Engineer: The target is MIP18 family-like domain-containing protein, with this sequence: MTFTKDDIIDILKTVLDPEVHLDVWTMGLIYNIEVTGKKVAILMTYTTPFCPWGPQLNDEIITTLKDHLGATEVDITLTFDPPYKMTEDLRAMLGI

The starting minibinder is: MSEREFIRRLARYLRRFAERYPGEAREEFRRYGLPSDFEAAARRYAEIMGEQQRALMRVILAQQ

Predicted complex (target, then binder):
Amino acid sequence: MTFTKDDIIDILKTVLDPEVHLDVWTMGLIYNIEVTGKKVAILMTYTTPFCPWGPQLNDEIITTLKDHLGATEVDITLTFDPPYKMTEDLRAMLGI
Amino acid sequence: MSEREFIRRLARYLRRFAERYPGEAREEFRRYGLPSDFEAAARRYAEIMGEQQRALMRVILAQQ
Repeated sequence: MTFTKDDIIDILKTVLDPEVHLDVWTMGLIYNIEVTGKKVAILMTYTTPFCPWGPQLNDEIITTLKDHLGATEVDITLTFDPPYKMTEDLRAMLGI
Repeated sequence: MSEREFIRRLARYLRRFAERYPGEAREEFRRYGLPSDFEAAARRYAEIMGEQQRALMRVILAQQ
């Protein structure tokens, strides 16, 4: 059983940010994805460093990738450098 | 929402974060130069937010 970066992106499009209710990929929260065998490393951010739901979001990503793609190890690194910035498309979708 | 209401909701948001993740809250408050009082912290964080961050935070806080 193998999976690609595109398979991971498809899964991430199913994981919703609990505060904005849009998927983490569309929101631009995912900065980088690296795949080595069945190990996945994700560099991501939150909309704010004070998000009360951040760790739960991380846990959902890890569980979903393991359960749906058979990833054996999922490592999430959180960064706020650069600070989160909404895409032009996301601003339009939110009406802001 | 008014600035007063924004600050009130932001303070509640910061309190919720701190209650869930007290270690992370200490570190992040220190990193951003926020005082320990949640209303004062909210006023300070609102001062340092960029315009885009403030707009997004209004969306987030409107659902509280």

Analyst: All structures and binding effects here are computed estimates, untested by experiment.

Engineer: If Y32D is made in the binder, is the result stronger or weaker?

Analyst: Weaker, by prediction. Tyr32, on binder helix 2, rests against the target's Pro49 and Phe50, while aspartate makes no lasting contact. A short, charged side chain is probably a poor cover for those nonpolar rings. The starting design stays.

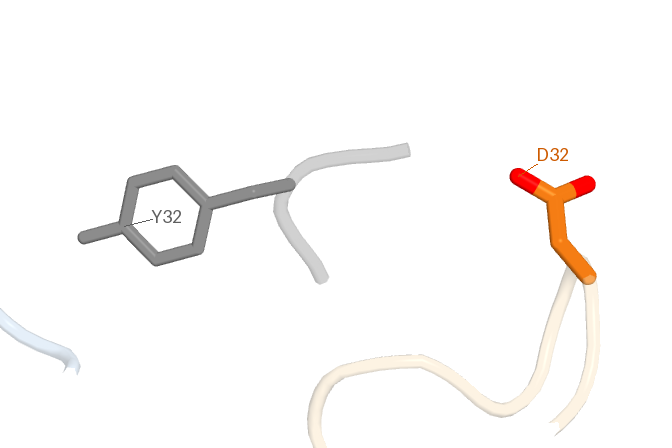
Y32D, with the old binder laid onto the new pose, the old side chain gray and the new one orange; target residues, blue in other close-ups, are too distant to draw. Only one of the repeated predictions is pictured each time, with dashes for its possible hydrogen bonds; some don't hold up in repeat predictions, and the text doesn't count them.

Engineer: In which direction does Q52I/A55L shift affinity?

Analyst: Sharply downward in the predictions, so the pair is dropped. On binder helix 4, Gln52 touches the target's Lys85 and Met86, and Ala55 touches its Ile96. The variant cannot be placed reliably on the target. Lost polarity at 52 or extra bulk at 55 could be responsible, but the effects cannot be separated here.

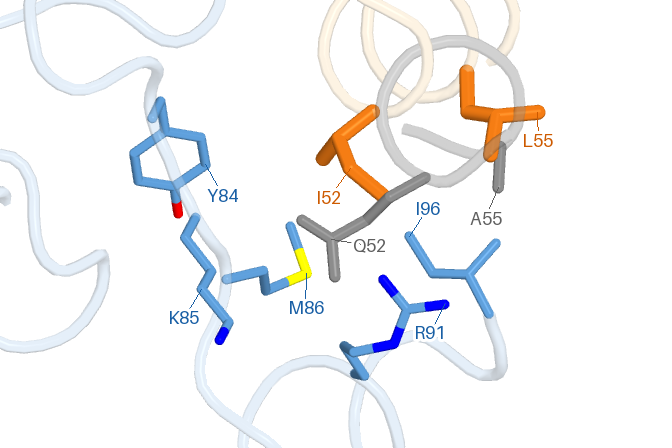
Q52I/A55L with target residues Tyr84, Lys85, Met86, Arg91 and Ile96.

Engineer: Say F29I goes into the binder. Gain, loss, or no real change?

Analyst: A large predicted loss, so Phe29 stays. This helix 2 residue lies against the target's Phe50, and with isoleucine no dependable binding arrangement emerges. Both side chains are hydrophobic, which suggests that the ring's reach and flat shape matter too.

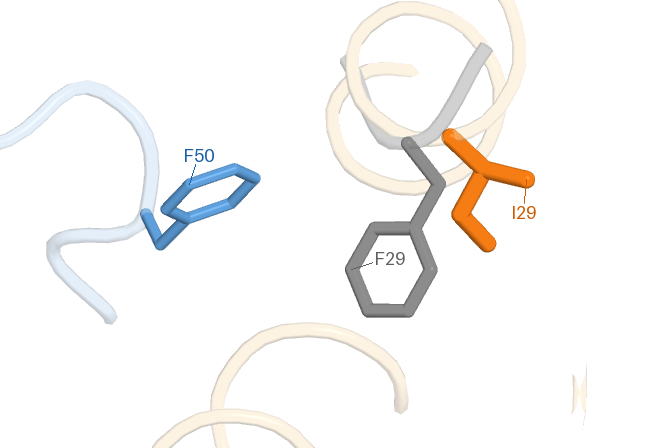
F29I laid onto the earlier design's pose, beside target Phe50.

Engineer: Which word fits the Q63G variant's binding, stronger or weaker?

Analyst: Stronger, as modeled, making it the best design so far. Gln63, near the end of binder helix 4, hydrogen-bonds to the target's His21, whereas glycine has no persistent contact. The contacts do not explain the gain.

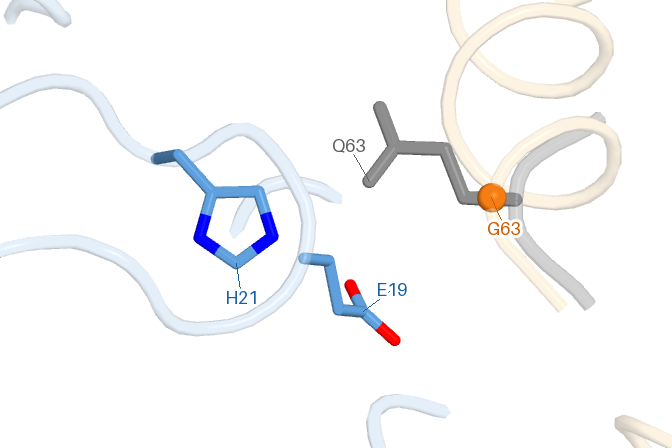
Q63G with target residues Glu19 and His21.

Engineer: With Q63G carried forward, would you call Y13I a stronger or weaker binder?

Analyst: Much weaker in the predictions, and it is discarded. Tyr13, on binder helix 1, hydrogen-bonds to the target's Glu19 and nestles against its Thr48, Phe50 and Pro52. Isoleucine has neither the hydroxyl nor the broad ring, which may be why the variant finds no convincing fit.

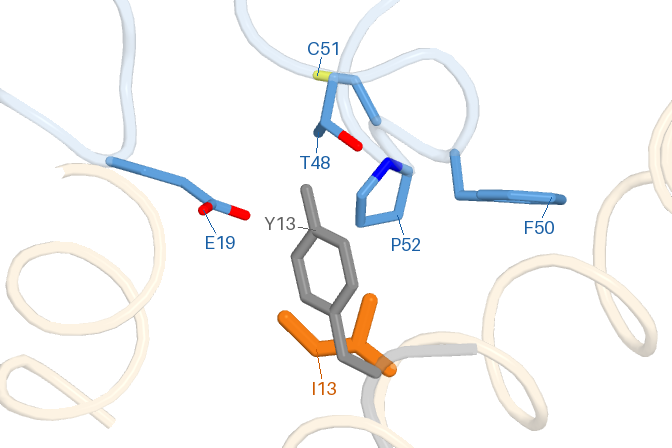
Y13I among target residues Glu19, Thr48, Phe50, Cys51 and Pro52.

Engineer: Which way does Q52M move affinity?

Analyst: Predicted affinity falls steeply, so the binder keeps Gln52. In the best design so far, it touches the target's Lys85, Met86 and Arg91 and hydrogen-bonds to the Met86 backbone. Methionine has similar reach but no amide, so polarity may matter here, although the variant's placement is too uncertain to show new contacts.

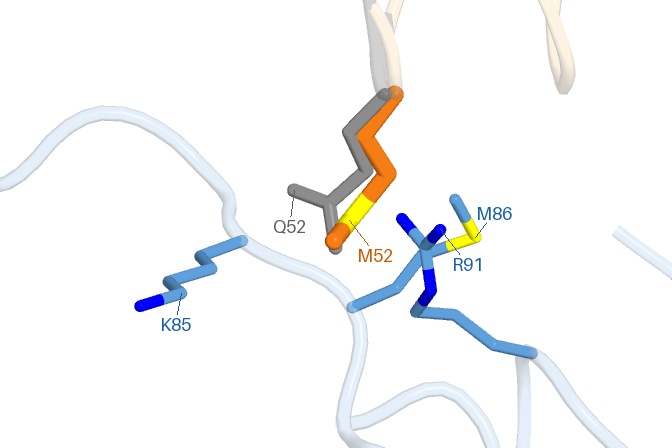
Q52M laid onto the earlier design's pose, with target Lys85, Met86 and Arg91.

Engineer: Suppose the binder takes E28D/Y32M. Gain, loss, or little change?

Analyst: A computed loss, and neither is kept. Both helix 2 positions still reach the target's Phe50, but Met32 lacks the tyrosine's contact with target Pro49. Binder Ile60 also loses touch with target Val20. Thinner nonpolar coverage is a plausible cause, though neither substitution can be blamed alone.

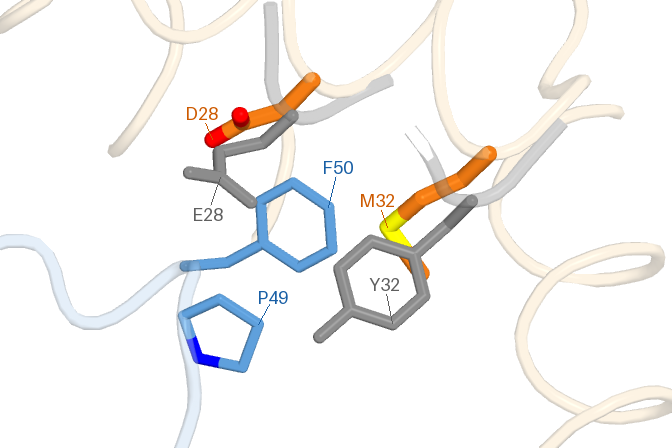
E28D/Y32M with target residues Pro49 and Phe50.

Engineer: Stronger or weaker for Y13N/I60R?

Analyst: Far weaker, by prediction, so both are set aside. Binder Tyr13 normally bridges the target's Glu19 and Phe50 loops, while Ile60 on binder helix 4 leans on target Glu19 and Val20. The variant has no trustworthy placement. Losing the ring fits the Y13I result, but the long, charged arginine may contribute.

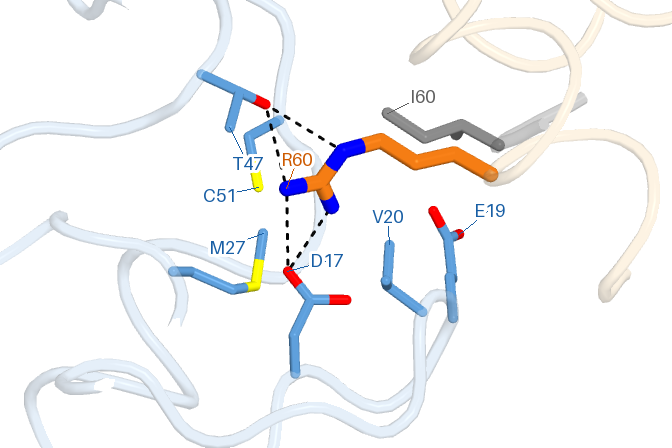
I60R with target residues Asp17, Glu19, Val20, Met27, Thr47 and Cys51.

Engineer: Would F17M make a stronger or weaker binder?

Analyst: A much weaker one is predicted, so Phe17 remains. From binder helix 1, its ring covers the target's Phe50, Cys51 and Pro52. With methionine, the modeled complex is unresolved. A flexible chain probably cannot reproduce the broad, rigid face that the ring offers this loop.

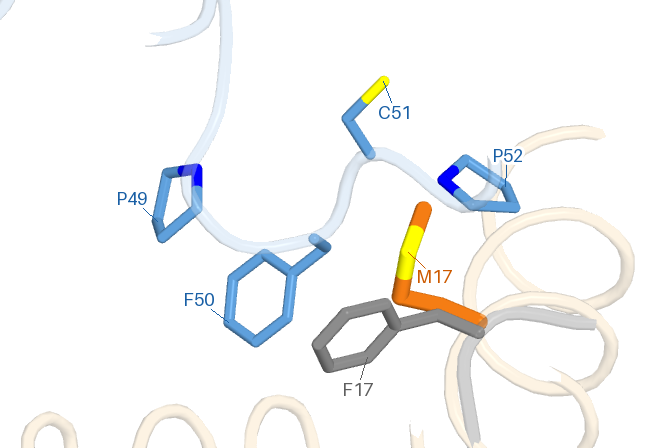
F17M laid onto the earlier design's pose, with target Pro49, Phe50, Cys51 and Pro52.

Engineer: Predict the direction in which I60M shifts affinity.

Analyst: Strongly downward, as computed, and Ile60 is retained. It sits against the target's Glu19 and Val20, while the methionine variant gives no reliable picture of its contacts. Being nonpolar is apparently insufficient, and the site may prefer isoleucine's compact, branched shape.

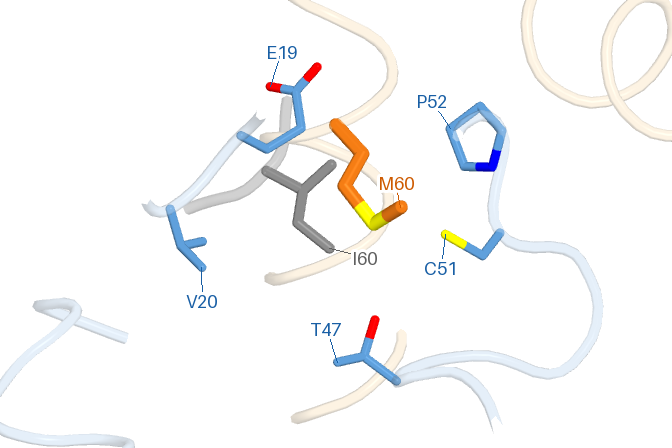
I60M with target residues Glu19, Val20, Thr47, Cys51 and Pro52.

Engineer: Say the binder carries Y13S/R20G. Gain, loss, or no real change?

Analyst: A heavy predicted loss, so the pair goes no further. Serine removes the ring and the reach behind Tyr13's bond to target Glu19. Glycine removes a helix 1 arginine that hydrogen-bonds to the target's Pro52 backbone and touches Pro52 and Trp53. No credible arrangement results, as with the other Tyr13 replacements, though each substitution's share is unknown.

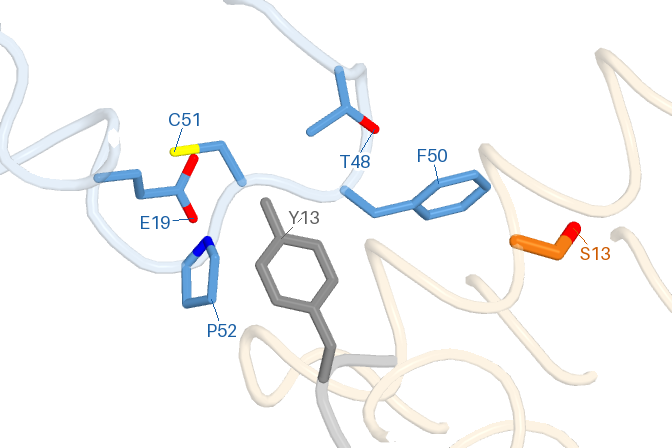
Y13S laid onto the earlier design's pose, with target Glu19, Thr48, Phe50, Cys51 and Pro52.

Engineer: Pick the word for the E28Q variant's binding: stronger or weaker?

Analyst: Stronger in the predictions, so E28Q joins Q63G in the best design so far. Binder Gln28 keeps the contact with target Phe50 and adds a hydrogen bond to the target's Pro49 backbone. An amide can donate to a backbone carbonyl, which a charged glutamate cannot. That plausibly explains the gain, even though hydrogen bonds disappear from binder Tyr45 to target Thr48 and from binder Gln52 to the target's Met86 backbone.

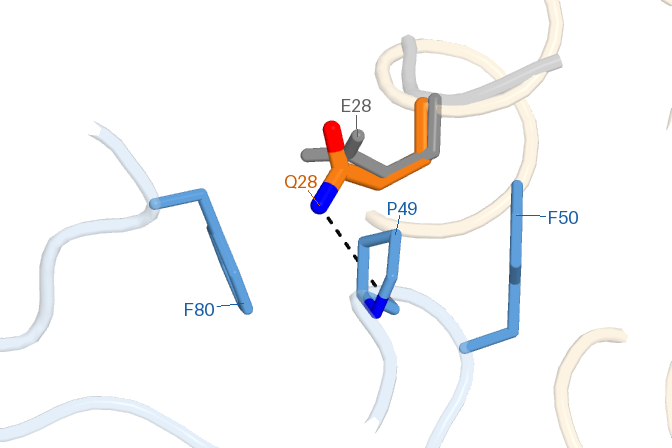
E28Q with target residues Pro49, Phe50 and Phe80.

Engineer: If Q52K is added to that design, is it stronger or weaker?

Analyst: Far weaker, as modeled, and it is not kept. Binder Gln52 now touches the target's Met86 and Arg91. Lysine gains a salt bridge to target Glu88, but leaves Met86 and brings its positive charge close to Arg91. Repulsion may outweigh the new bridge. Together with the nonpolar replacements, this suggests a preference for a neutral, polar side chain.

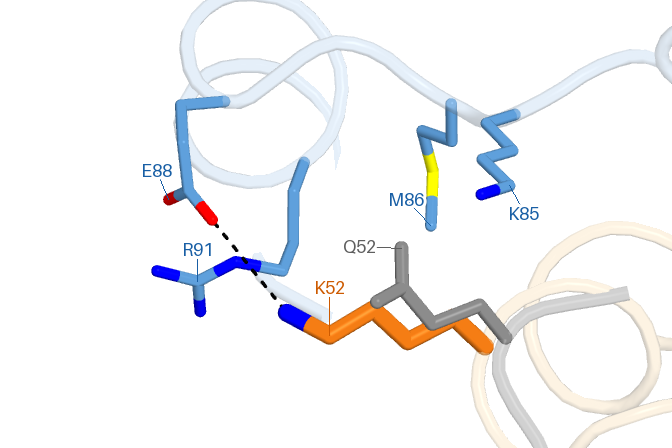
Q52K with target residues Lys85, Met86, Glu88 and Arg91.

Engineer: Where does F29G/R31K send affinity?

Analyst: Downward, by prediction, so neither carries forward. Binder Gly29 only grazes the target's Phe50, which the ring had covered, and Lys31 fails to keep arginine's salt bridge to target Asp81. Binder Gln28 also loses its bond to target Pro49, although binder Tyr45 regains its bond to target Thr48. Any of those losses could contribute, and glycine may also loosen helix 2.

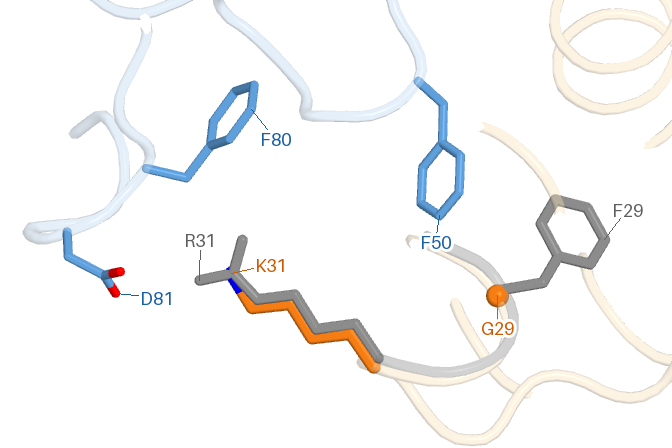
F29G/R31K with target residues Phe50, Phe80 and Asp81.

Engineer: Put Y21M/G50D into the binder. Gain, loss, or neither?

Analyst: A predicted gain, and both loop substitutions enter the best design so far. Binder Met21 still touches the target's Pro52 and Pro55, without tyrosine's hydrogen bond to the Pro52 backbone. Binder position 50 has no lasting target contact before or after, and binder Gln53 loses a bond to the target's Thr47 backbone. Methionine suits nonpolar proline rings, but these contacts neither explain the improvement nor show which substitution supplies it.

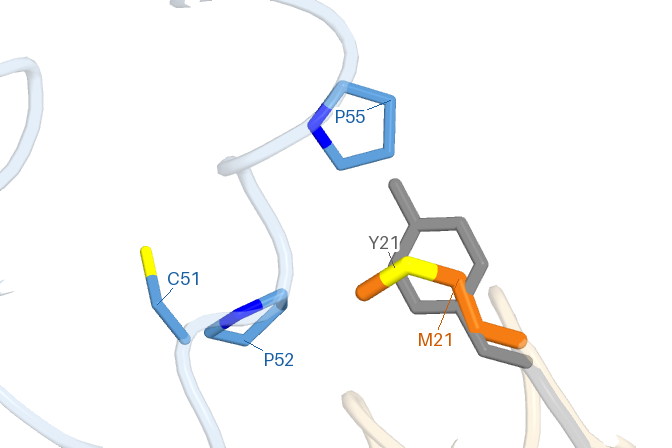
Y21M with target residues Cys51, Pro52 and Pro55.

Engineer: On that background, is R20V stronger or weaker?

Analyst: Neither; predicted binding is about equal, and the binder keeps Arg20. Valine only brushes the target's Pro52, giving up arginine's hydrogen bond to that residue's backbone and its contact with target Trp53. Those interactions seem to add little net benefit here, perhaps because ordering a long, well-hydrated side chain has its own cost.

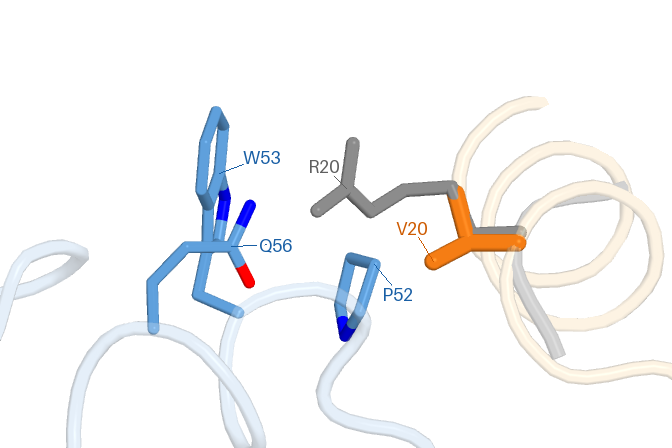
R20V with target residues Pro52, Trp53 and Gln56.

Engineer: If Q28E is made, would you call the result stronger or weaker?

Analyst: Much weaker, as computed, so Gln28 stays. Glutamate still touches the target's Phe50 but loses the hydrogen bond to its Pro49 backbone. This reversal, now with Y21M/G50D present, supports the inference that the site favors a neutral donor over a negative charge.

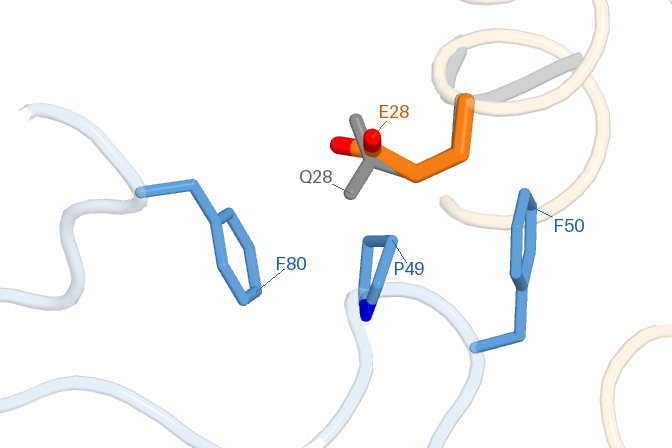
Q28E with target residues Pro49, Phe50 and Phe80.

Engineer: In which direction does F17L shift affinity?

Analyst: Steeply downward in the predictions, so it is dropped. Leucine reaches the target's Phe50 and Pro52 but misses Cys51, and the binder shifts position. Binder Tyr13 loses its hydrogen bond to target Thr48 and its contacts with Phe50 and Pro52. A new salt bridge from binder Glu51 to target Arg91 and a bond from binder Gln52 to the target's Tyr84 backbone do not compensate. As with F17M, the aromatic ring appears to help seat helix 1.

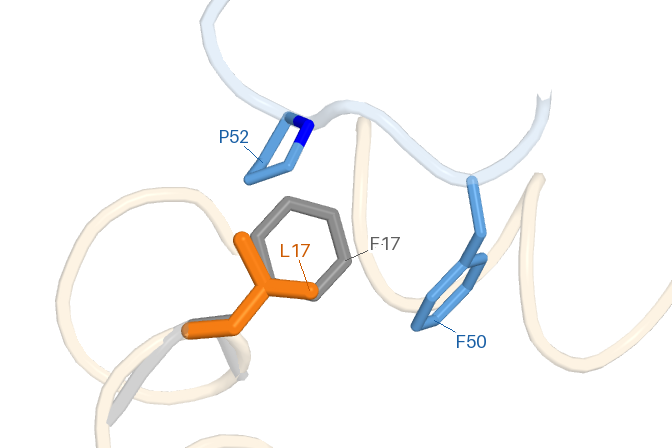
F17L with the old binder laid onto the new pose, beside target Phe50 and Pro52.

Engineer: Which design is best overall?

Analyst: The one carrying Y21M/E28Q/G50D/Q63G. It is predicted to bind far better than the starting design, with a confidently modeled interface. Its sequence is: MSEREFIRRLARYLRRFAERMPGEAREQFRRYGLPSDFEAAARRYAEIMDEQQRALMRVILAGQ

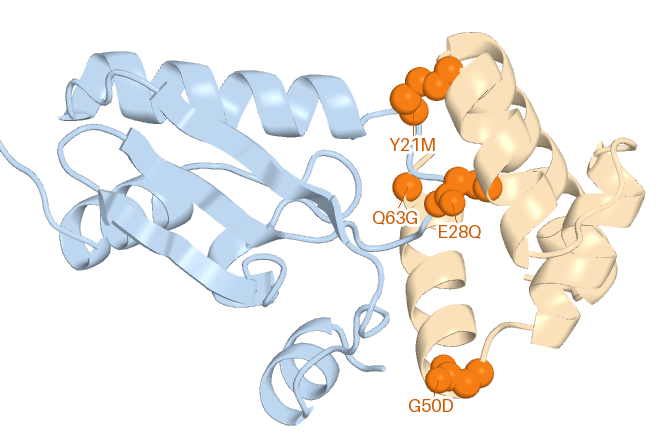
The final complex, with the target pale blue, the binder pale orange and the side chains that differ from the start as orange spheres.

Engineer: What does this target want from a binder?

Analyst: The predictions favor aromatic coverage of the target loop from Thr48 to Pro52, especially Phe50. Binder Tyr13, Phe17, Phe29 and Tyr32 supply it, with Tyr13 also hydrogen-bonding to target Glu19 and Thr48. Alongside them, binder position 28 favors a neutral amide that bonds to the target's Pro49 backbone, and position 21 accepts methionine against target Pro52 and Pro55. Binder Leu14, Leu34 and Tyr45 also surround Phe50, though no variant probes them.

On binder helix 4, the predictions favor neutral, polar Gln52 beside target Arg91 and branched Ile60 beside target Glu19. Binder Ala55, Leu56 and Met57 add nonpolar contacts whose individual worth is untested. Binder position 20 tolerates valine, and glycine is favored over glutamine at 63 without an evident reason.

The predictions argue against trading the rings at binder positions 13, 17, 29 and 32 for smaller or more flexible side chains, and against a negative charge at 28, a positive or nonpolar residue at 52, or methionine at 60. They favor preserving the fit around the target's Phe50 over gaining a salt bridge elsewhere.